# Side-chain recognition between a minibinder and a RidA family protein

The target is a RidA family protein from Hyphomicrobiales.

Target sequence: MTGQAKVDDTLLADAAYLPGQVANLTRGASVTAQTNEILERINDMLLREGTDKSEIILANIWLRDLASFEEMNRVWGAWMPDGGTPRRATFEDKNLPPMCAVRIDVAASRKSGGRQIF

Starting minibinder sequence: MKLTPRRVKVIVVDPRGRRKVVYVNAYVDEDGDVIVPEDGFKDEEVKEIVKNQPPYYVIEEVGDEVILTLYLLPQ

Predicted complex (target, then binder):
Amino acid sequence: MTGQAKVDDTLLADAAYLPGQVANLTRGASVTAQTNEILERINDMLLREGTDKSEIILANIWLRDLASFEEMNRVWGAWMPDGGTPRRATFEDKNLPPMCAVRIDVAASRKSGGRQIF
Amino acid sequence: MKLTPRRVKVIVVDPRGRRKVVYVNAYVDEDGDVIVPEDGFKDEEVKEIVKNQPPYYVIEEVGDEVILTLYLLPQ
Repeated sequence: MTGQAKVDDTLLADAAYLPGQVANLTRGASVTAQTNEILERINDMLLREGTDKSEIILANIWLRDLASFEEMNRVWGAWMPDGGTPRRATFEDKNLPPMCAVRIDVAASRKSGGRQIF
Repeated sequence: MKLTPRRVKVIVVDPRGRRKVVYVNAYVDEDGDVIVPEDGFKDEEVKEIVKNQPPYYVIEEVGDEVILTLYLLPQ
């Protein structure tokens, strides 16, 4: 994977960085349910920033238990648009908030239309 | 799912350019993405720094070494 992980510093300087997201409504539910809630919220937040999930370039995923990786990854893969393959780092963390199994942090590039001055 | 155990060199770069290097016992998946188990970080302080930063990193493979460079953003 040499070279594929590099991201342009200018792109990162202008990126939208969202606060890390955990489930609110589906706390205590399955990893699938929590991941779906989180990704739906991220989608809405990106749209409010003038961008969308196709512009995600980097993500951190935090799991209470790495045994949940395949389940989370299935939901993520179904959610990503075709051809979207942002770099990810996944971390196991037993200290997520109570009943939270998943946290997702994303960075997304901003669309040029959102930054144009007319 | 195929996870290959790897020792990953983690470089943390603060906004002033100062660097701290740690080695983390991790896994690399088929796409070259890094997966860190709970006990992969030996330094809890570094783990907390990573947890409180946005995702701003580069992953490189140089020879048989995987390098994860994390750039801390200013407040």

All structures and effects on binding described here are computational predictions, with no experimental measurement behind them.

## 1. Y57F

Y57F is computed to be favorable relative to the starting binder, and this design becomes the current lead. In binder strand 4, the tyrosine rests against target L58 and A89 and hydrogen-bonds to the backbone of A59, R87 and A89. Phenylalanine gives up those bonds but extends its packing to target N60, R87 and R88. The hydroxyl may not repay the cost of leaving water, although neighboring contacts also rearrange.

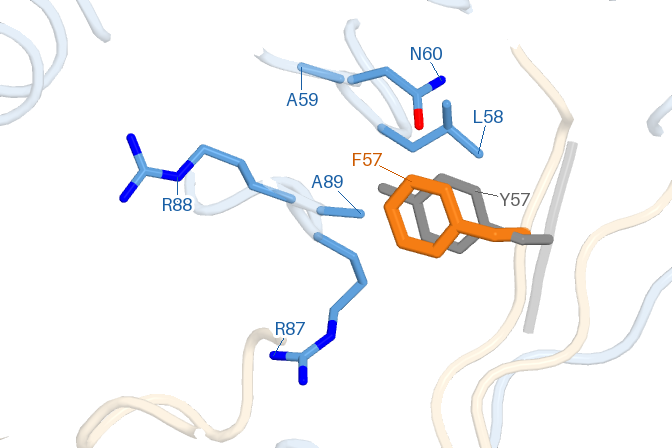
Y57F, with the old side chain in gray, the new one in orange, and target L58, A59, N60, R87, R88 and A89 in blue. In every panel, a dashed line is a polar contact in that particular model; the text follows the consensus of the predictions, so the two can differ.

## 2. E60K

The charge reversal E60K is computed to be neutral and is not kept. This strand 4 glutamate pairs with target K6 in the starting complex, but has no persistent partner in the current lead. Lysine finds none either, which may explain the indifference to charge.

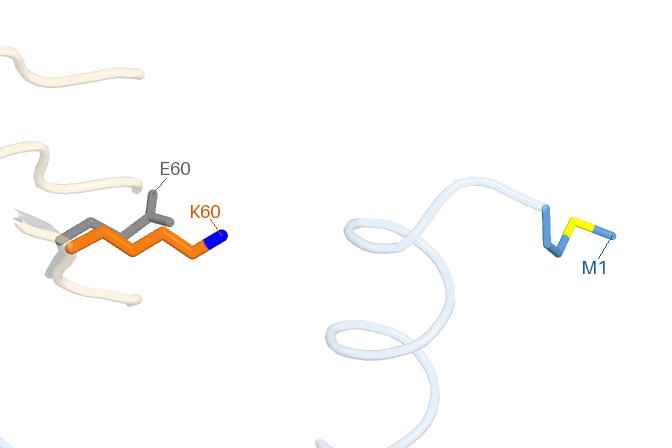
Binder mutation E60K, shown with target M1.

## 3. G32Y

G32Y, in binder strand 3, is computed to be strongly unfavorable and is discarded. Glycine only grazes target R87, and tyrosine only grazes R88. The binder shifts, however: its D31 loses a backbone hydrogen bond to target R87, while its D33 moves its salt bridge from R87 to R88 and releases the R88 backbone. The original arrangement probably lacks room for the ring.

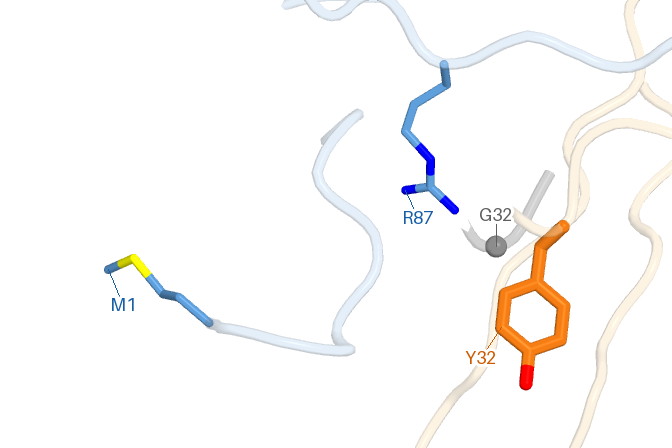
G32Y with target M1 and R87.

## 4. M1S+Y56L

Together, M1S+Y56L are computed to be favorable, and both join Y57F in the current lead. Serine keeps the backbone hydrogen bond to target E70, while binder L3 replaces methionine against target F69. In strand 4, Y56 lies against target V7, L11, L12 and L58, whereas leucine retains only L12. Nearby, binder P54 and P55 gain contact with target Y17 and L58, respectively. The benefit cannot be assigned to either mutation alone.

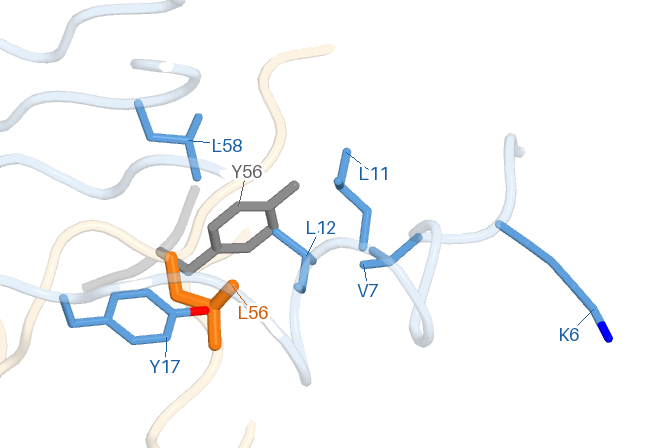
Y56L among target K6, V7, L11, L12, Y17 and L58.

## 5. D33L

The design carrying D33L is computed to be strongly unfavorable, so aspartate stays. From strand 3, binder D33 forms a salt bridge with target R87, lies against R88 and hydrogen-bonds to its backbone. With leucine, no reliable bound arrangement is predicted. A hydrocarbon side chain can supply neither polar interaction, a likely reason for the loss.

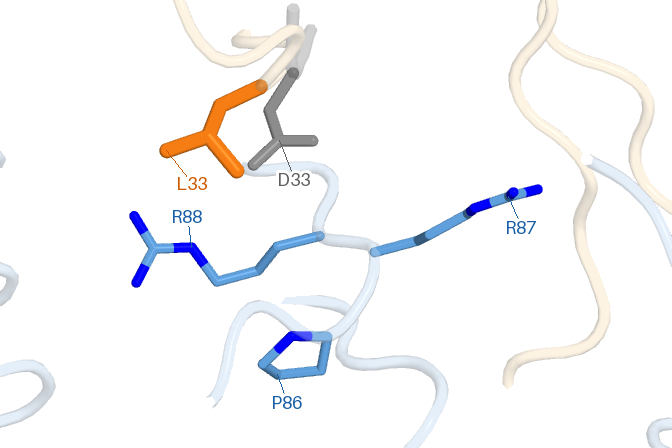
D33L beside target P86, R87 and R88.

## 6. V58I

V58I is computed to make no appreciable difference, and the current lead stands. The strand 4 valine has no lasting contact with the target. Isoleucine just reaches target V7, apparently too lightly to matter.

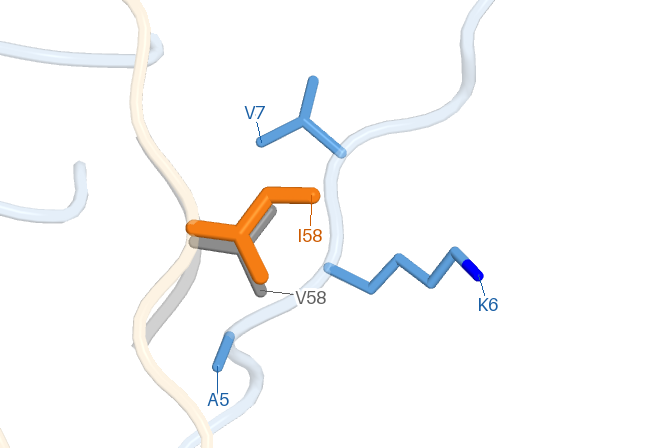
V58I with target A5, K6 and V7.

## 7. D33N

D33N is computed to be unfavorable and is dropped. Asparagine preserves the packing and backbone hydrogen bond at target R88, but the salt bridge to R87 becomes an ordinary hydrogen bond. Binder P55 also loses some packing. The order of aspartate, then asparagine, then leucine suggests that hydrogen bonding meets part of this site's needs and negative charge adds more.

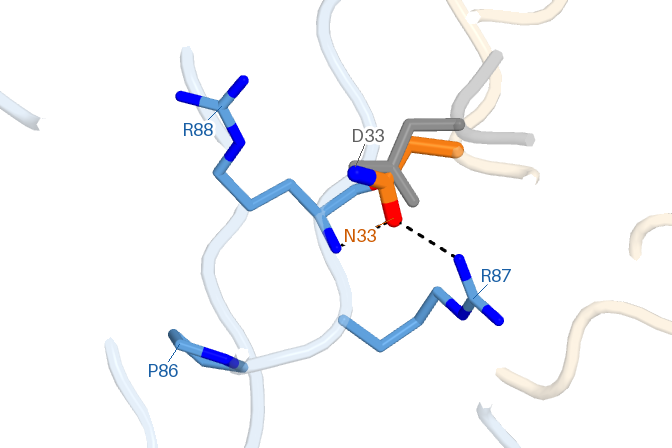
D33N beside target P86, R87 and R88.

## 8. L3Y

Near the binder's N terminus, L3Y is computed to be neutral and is not adopted. Leucine and tyrosine both lean on target F69, and the aromatic ring picks up no further partner. Either side chain seems adequate to cover this patch.

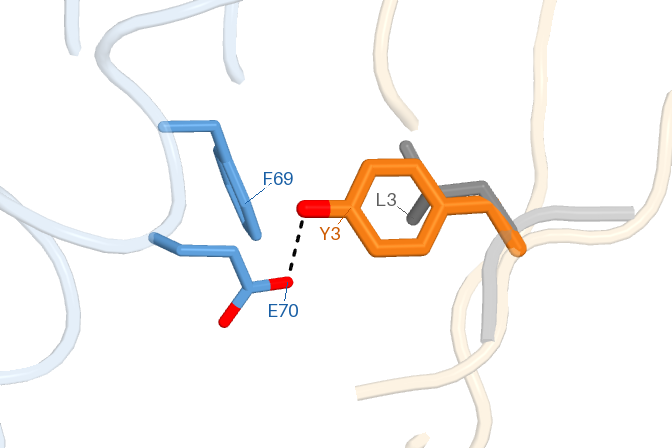
L3Y with target F69 and E70.

## 9. K51Q

The effect of K51Q is computed to be neutral, leaving lysine in binder helix 1. Lysine lies against target W62 and forms a salt bridge with D93. Glutamine instead hydrogen-bonds to target D93 and N95, and the backbone bond to R103 survives a shift of the binder. The new polar contacts may compensate for the lost ion pair.

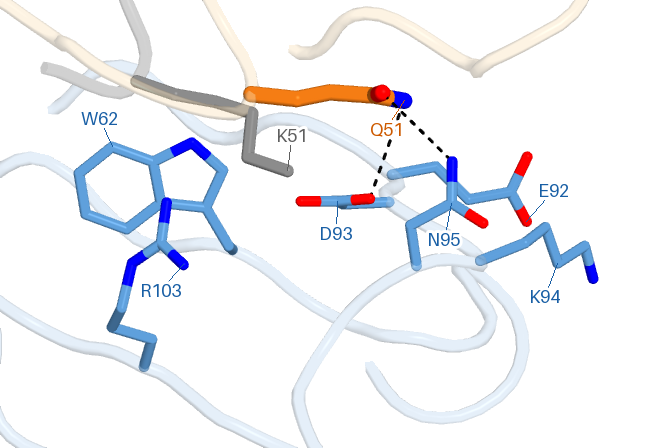
K51Q among target W62, D93, N95 and R103.

## 10. L56D

L56D is computed to be unfavorable, and leucine is retained. Where leucine sits against target L12, aspartate only skims L12, Y17 and L58, and neighboring binder P55 loses part of its packing. A carboxylate is costly to dehydrate, and this largely nonpolar surface probably offers little in return.

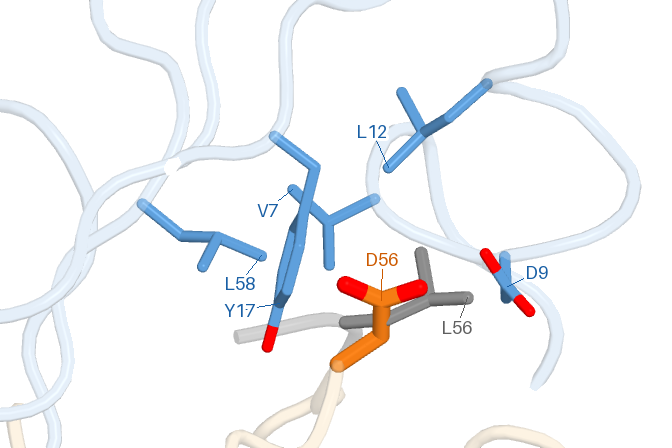
L56D with target V7, D9, L12, Y17 and L58.

## 11. F41I

The loop mutation F41I is computed to be neutral and is set aside. Phenylalanine meets target F91, whereas isoleucine makes no consistent contact. Elsewhere, packing is gained at target L66 and lost at W62. The ring's contact appears dispensable, or else is offset by these adjustments.

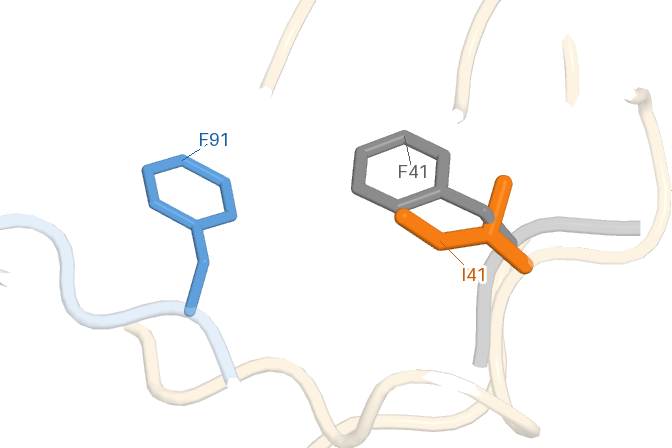
F41I with target F91.

## 12. P55F

P55F is computed to be favorable and enters the current lead alongside M1S+Y56L+Y57F. In strand 4, proline lies over target L58, A59, N60, D105, V106 and A107. Phenylalanine packs against target N60, W62 and F91, and its backbone hydrogen-bonds to N60. Binder V50 and K51 cease packing against W62, though V50 gains a backbone hydrogen bond to it. The improvement plausibly comes from clustering aromatic rings, perhaps helped by the backbone NH that proline lacks.

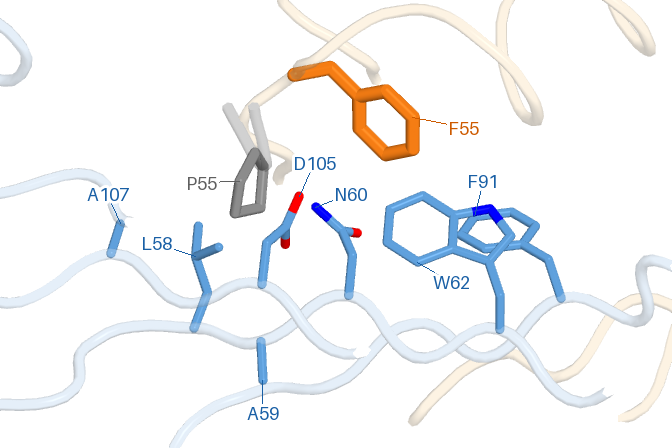
P55F among target L58, A59, N60, W62, F91, D105 and A107.

## 13. V13I

V13I is computed to have essentially no effect and is not carried forward. Neither side chain engages the target consistently from binder strand 1, so the added carbon presumably has little to act on.

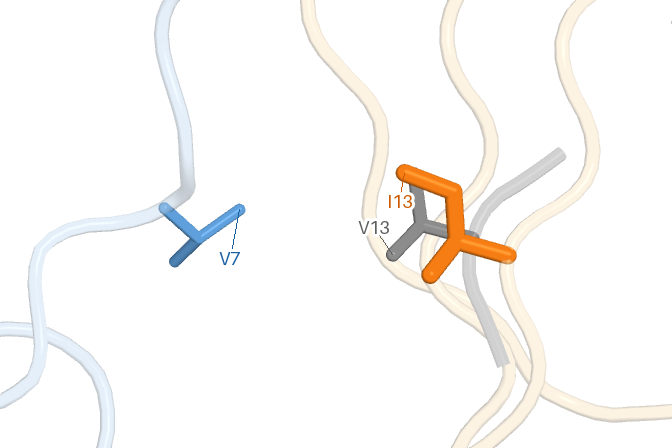
V13I with target V7.

## 14. D14A

Removing a strand 1 charge through D14A is computed to be neutral, and the current lead is unchanged. Both aspartate and alanine lie away from the target, in keeping with that result.

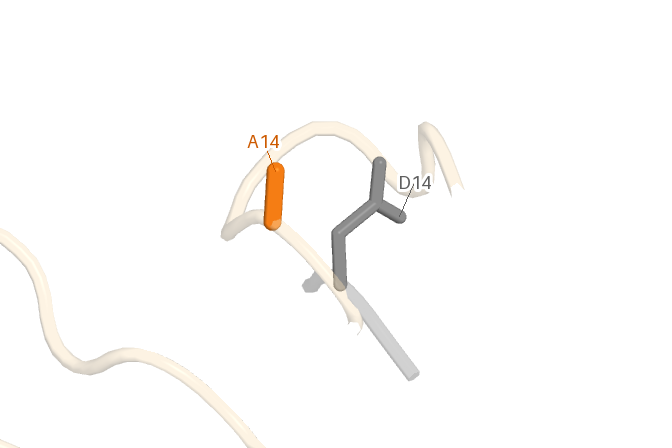
D14A, with no target residue near enough to be drawn.

## 15. E38W+L68Y

The combination E38W+L68Y is computed to be unfavorable, and neither mutation is kept. Binder loop residue E38 sits near the like charges of target E92 and D93, but also hydrogen-bonds to the K94 backbone. Tryptophan removes the repulsion and spreads along target E92 to N95, at the price of that bond. In strand 5, tyrosine adds target A89 to leucine's contact with F91. Contacts elsewhere with target W62, L66 and R87 are lost. These losses may outweigh the added packing, but either mutation could be responsible.

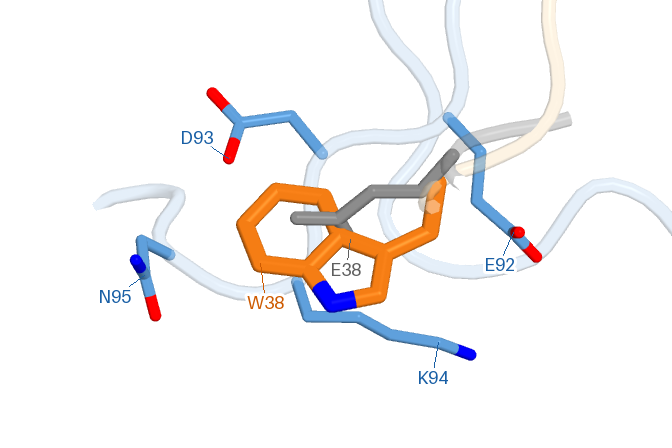
E38W beside target E92, D93, K94 and N95.

## 16. L56M

L56M is computed to be neutral, so leucine remains. In the current lead it touches target L12, Y17 and L58, and methionine extends this to A15 and A107. Read alongside L56D, the result suggests that nonpolar character matters more here than reach.

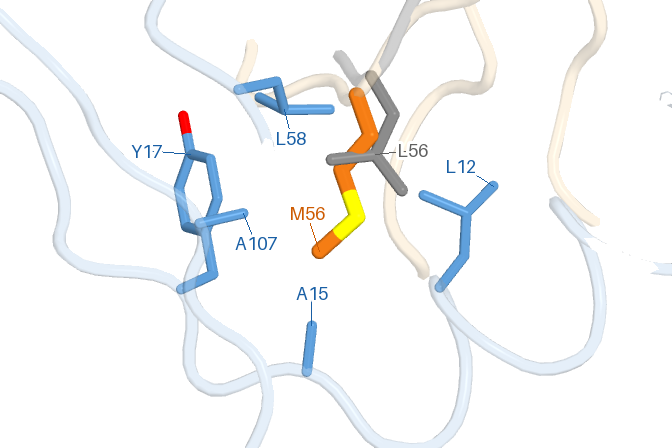
L56M among target L12, A15, Y17, L58 and A107.

## 17. V36I+F57S

As a pair, V36I+F57S are computed to be neutral and are not adopted. Isoleucine preserves valine's backbone pairing with target T90 and E92 and its contact with F91. Serine trades the broad packing of binder F57 for a hydrogen bond to target N60, while binder D33 gains a salt bridge, and V34 a backbone bond, with target R88. These polar gains may make up for the missing ring, though the separate effects are unresolved.

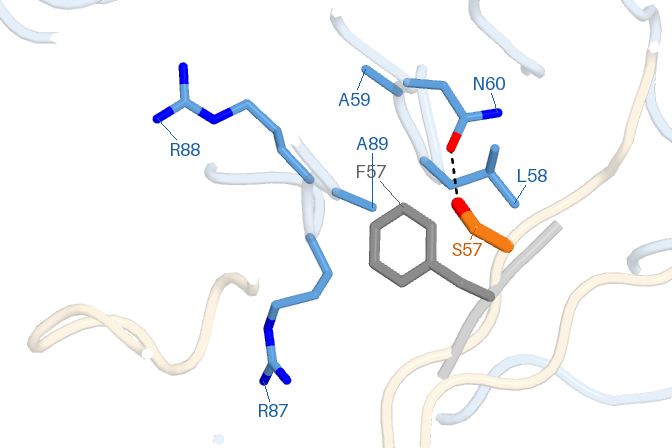
F57S with target L58, A59, N60, R87, R88 and A89.

## 18. D14H+I59E

D14H+I59E is computed to be neutral, and the current lead holds. Binder position 14 stays out of contact. In strand 4, isoleucine only brushes target R87 and R88, whereas glutamate forms a salt bridge with R87. Meanwhile, binder D31 and D33 lose hydrogen bonds to target R87 and R88, respectively, so the new pair may merely replace existing interactions.

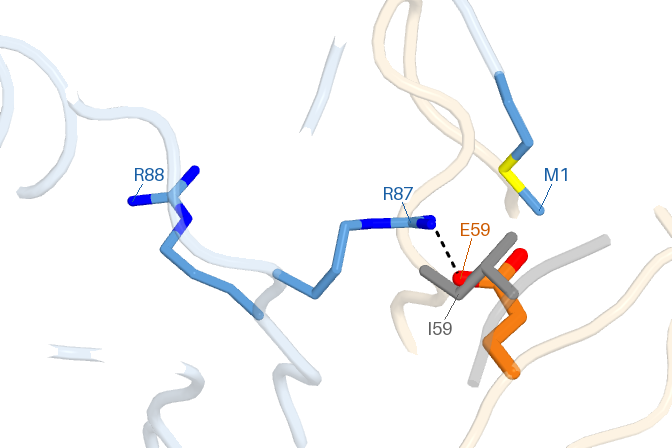
I59E with target M1, R87 and R88.

## What the target wants from a binder

The best design overall is design 12, carrying M1S+P55F+Y56L+Y57F. It is computed to be strongly favorable relative to the start, with a confidently predicted interface.

Final sequence: SKLTPRRVKVIVVDPRGRRKVVYVNAYVDEDGDVIVPEDGFKDEEVKEIVKNQPFLFVIEEVGDEVILTLYLLPQ

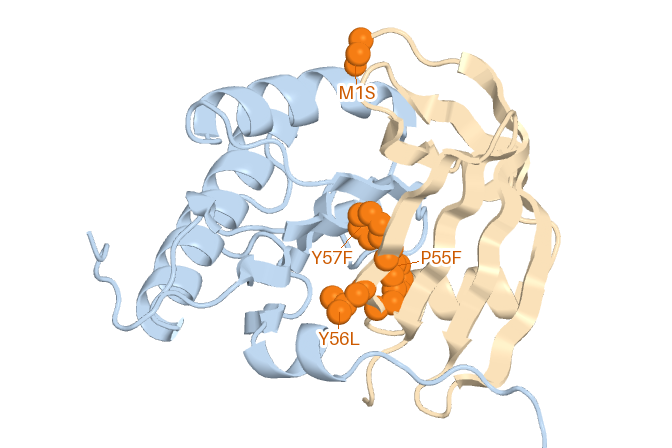
The whole final complex, with the target in pale blue, the binder in pale orange and side chains that differ from the start as orange spheres.

The predictions favor a binder whose strand 3 pairs, through the backbone of V34 and V36, with target T90 and E92. Just before this pairing, they favor glycine at binder position 32 and aspartate at 33 to engage target R87 and R88. Binder L3, I35 and P37 cover the helical patch at target L66 and F69.

In binder strand 4, the preferred side chains are phenylalanine at 55, against target W62 and F91, and leucine or methionine at 56, against target L12, Y17 and L58. At 57, phenylalanine is favored over tyrosine, although serine combined with V36I suggests that a ring is not essential. Binder position 51 can meet target D93 with either lysine or glutamine.

The predictions argue against bulk at binder position 32, loss of the carboxylate at 33, negative charge at 56 and the combination E38W+L68Y. Mutations outside the interface bring no computed gain, and an added contact is best weighed against those it displaces.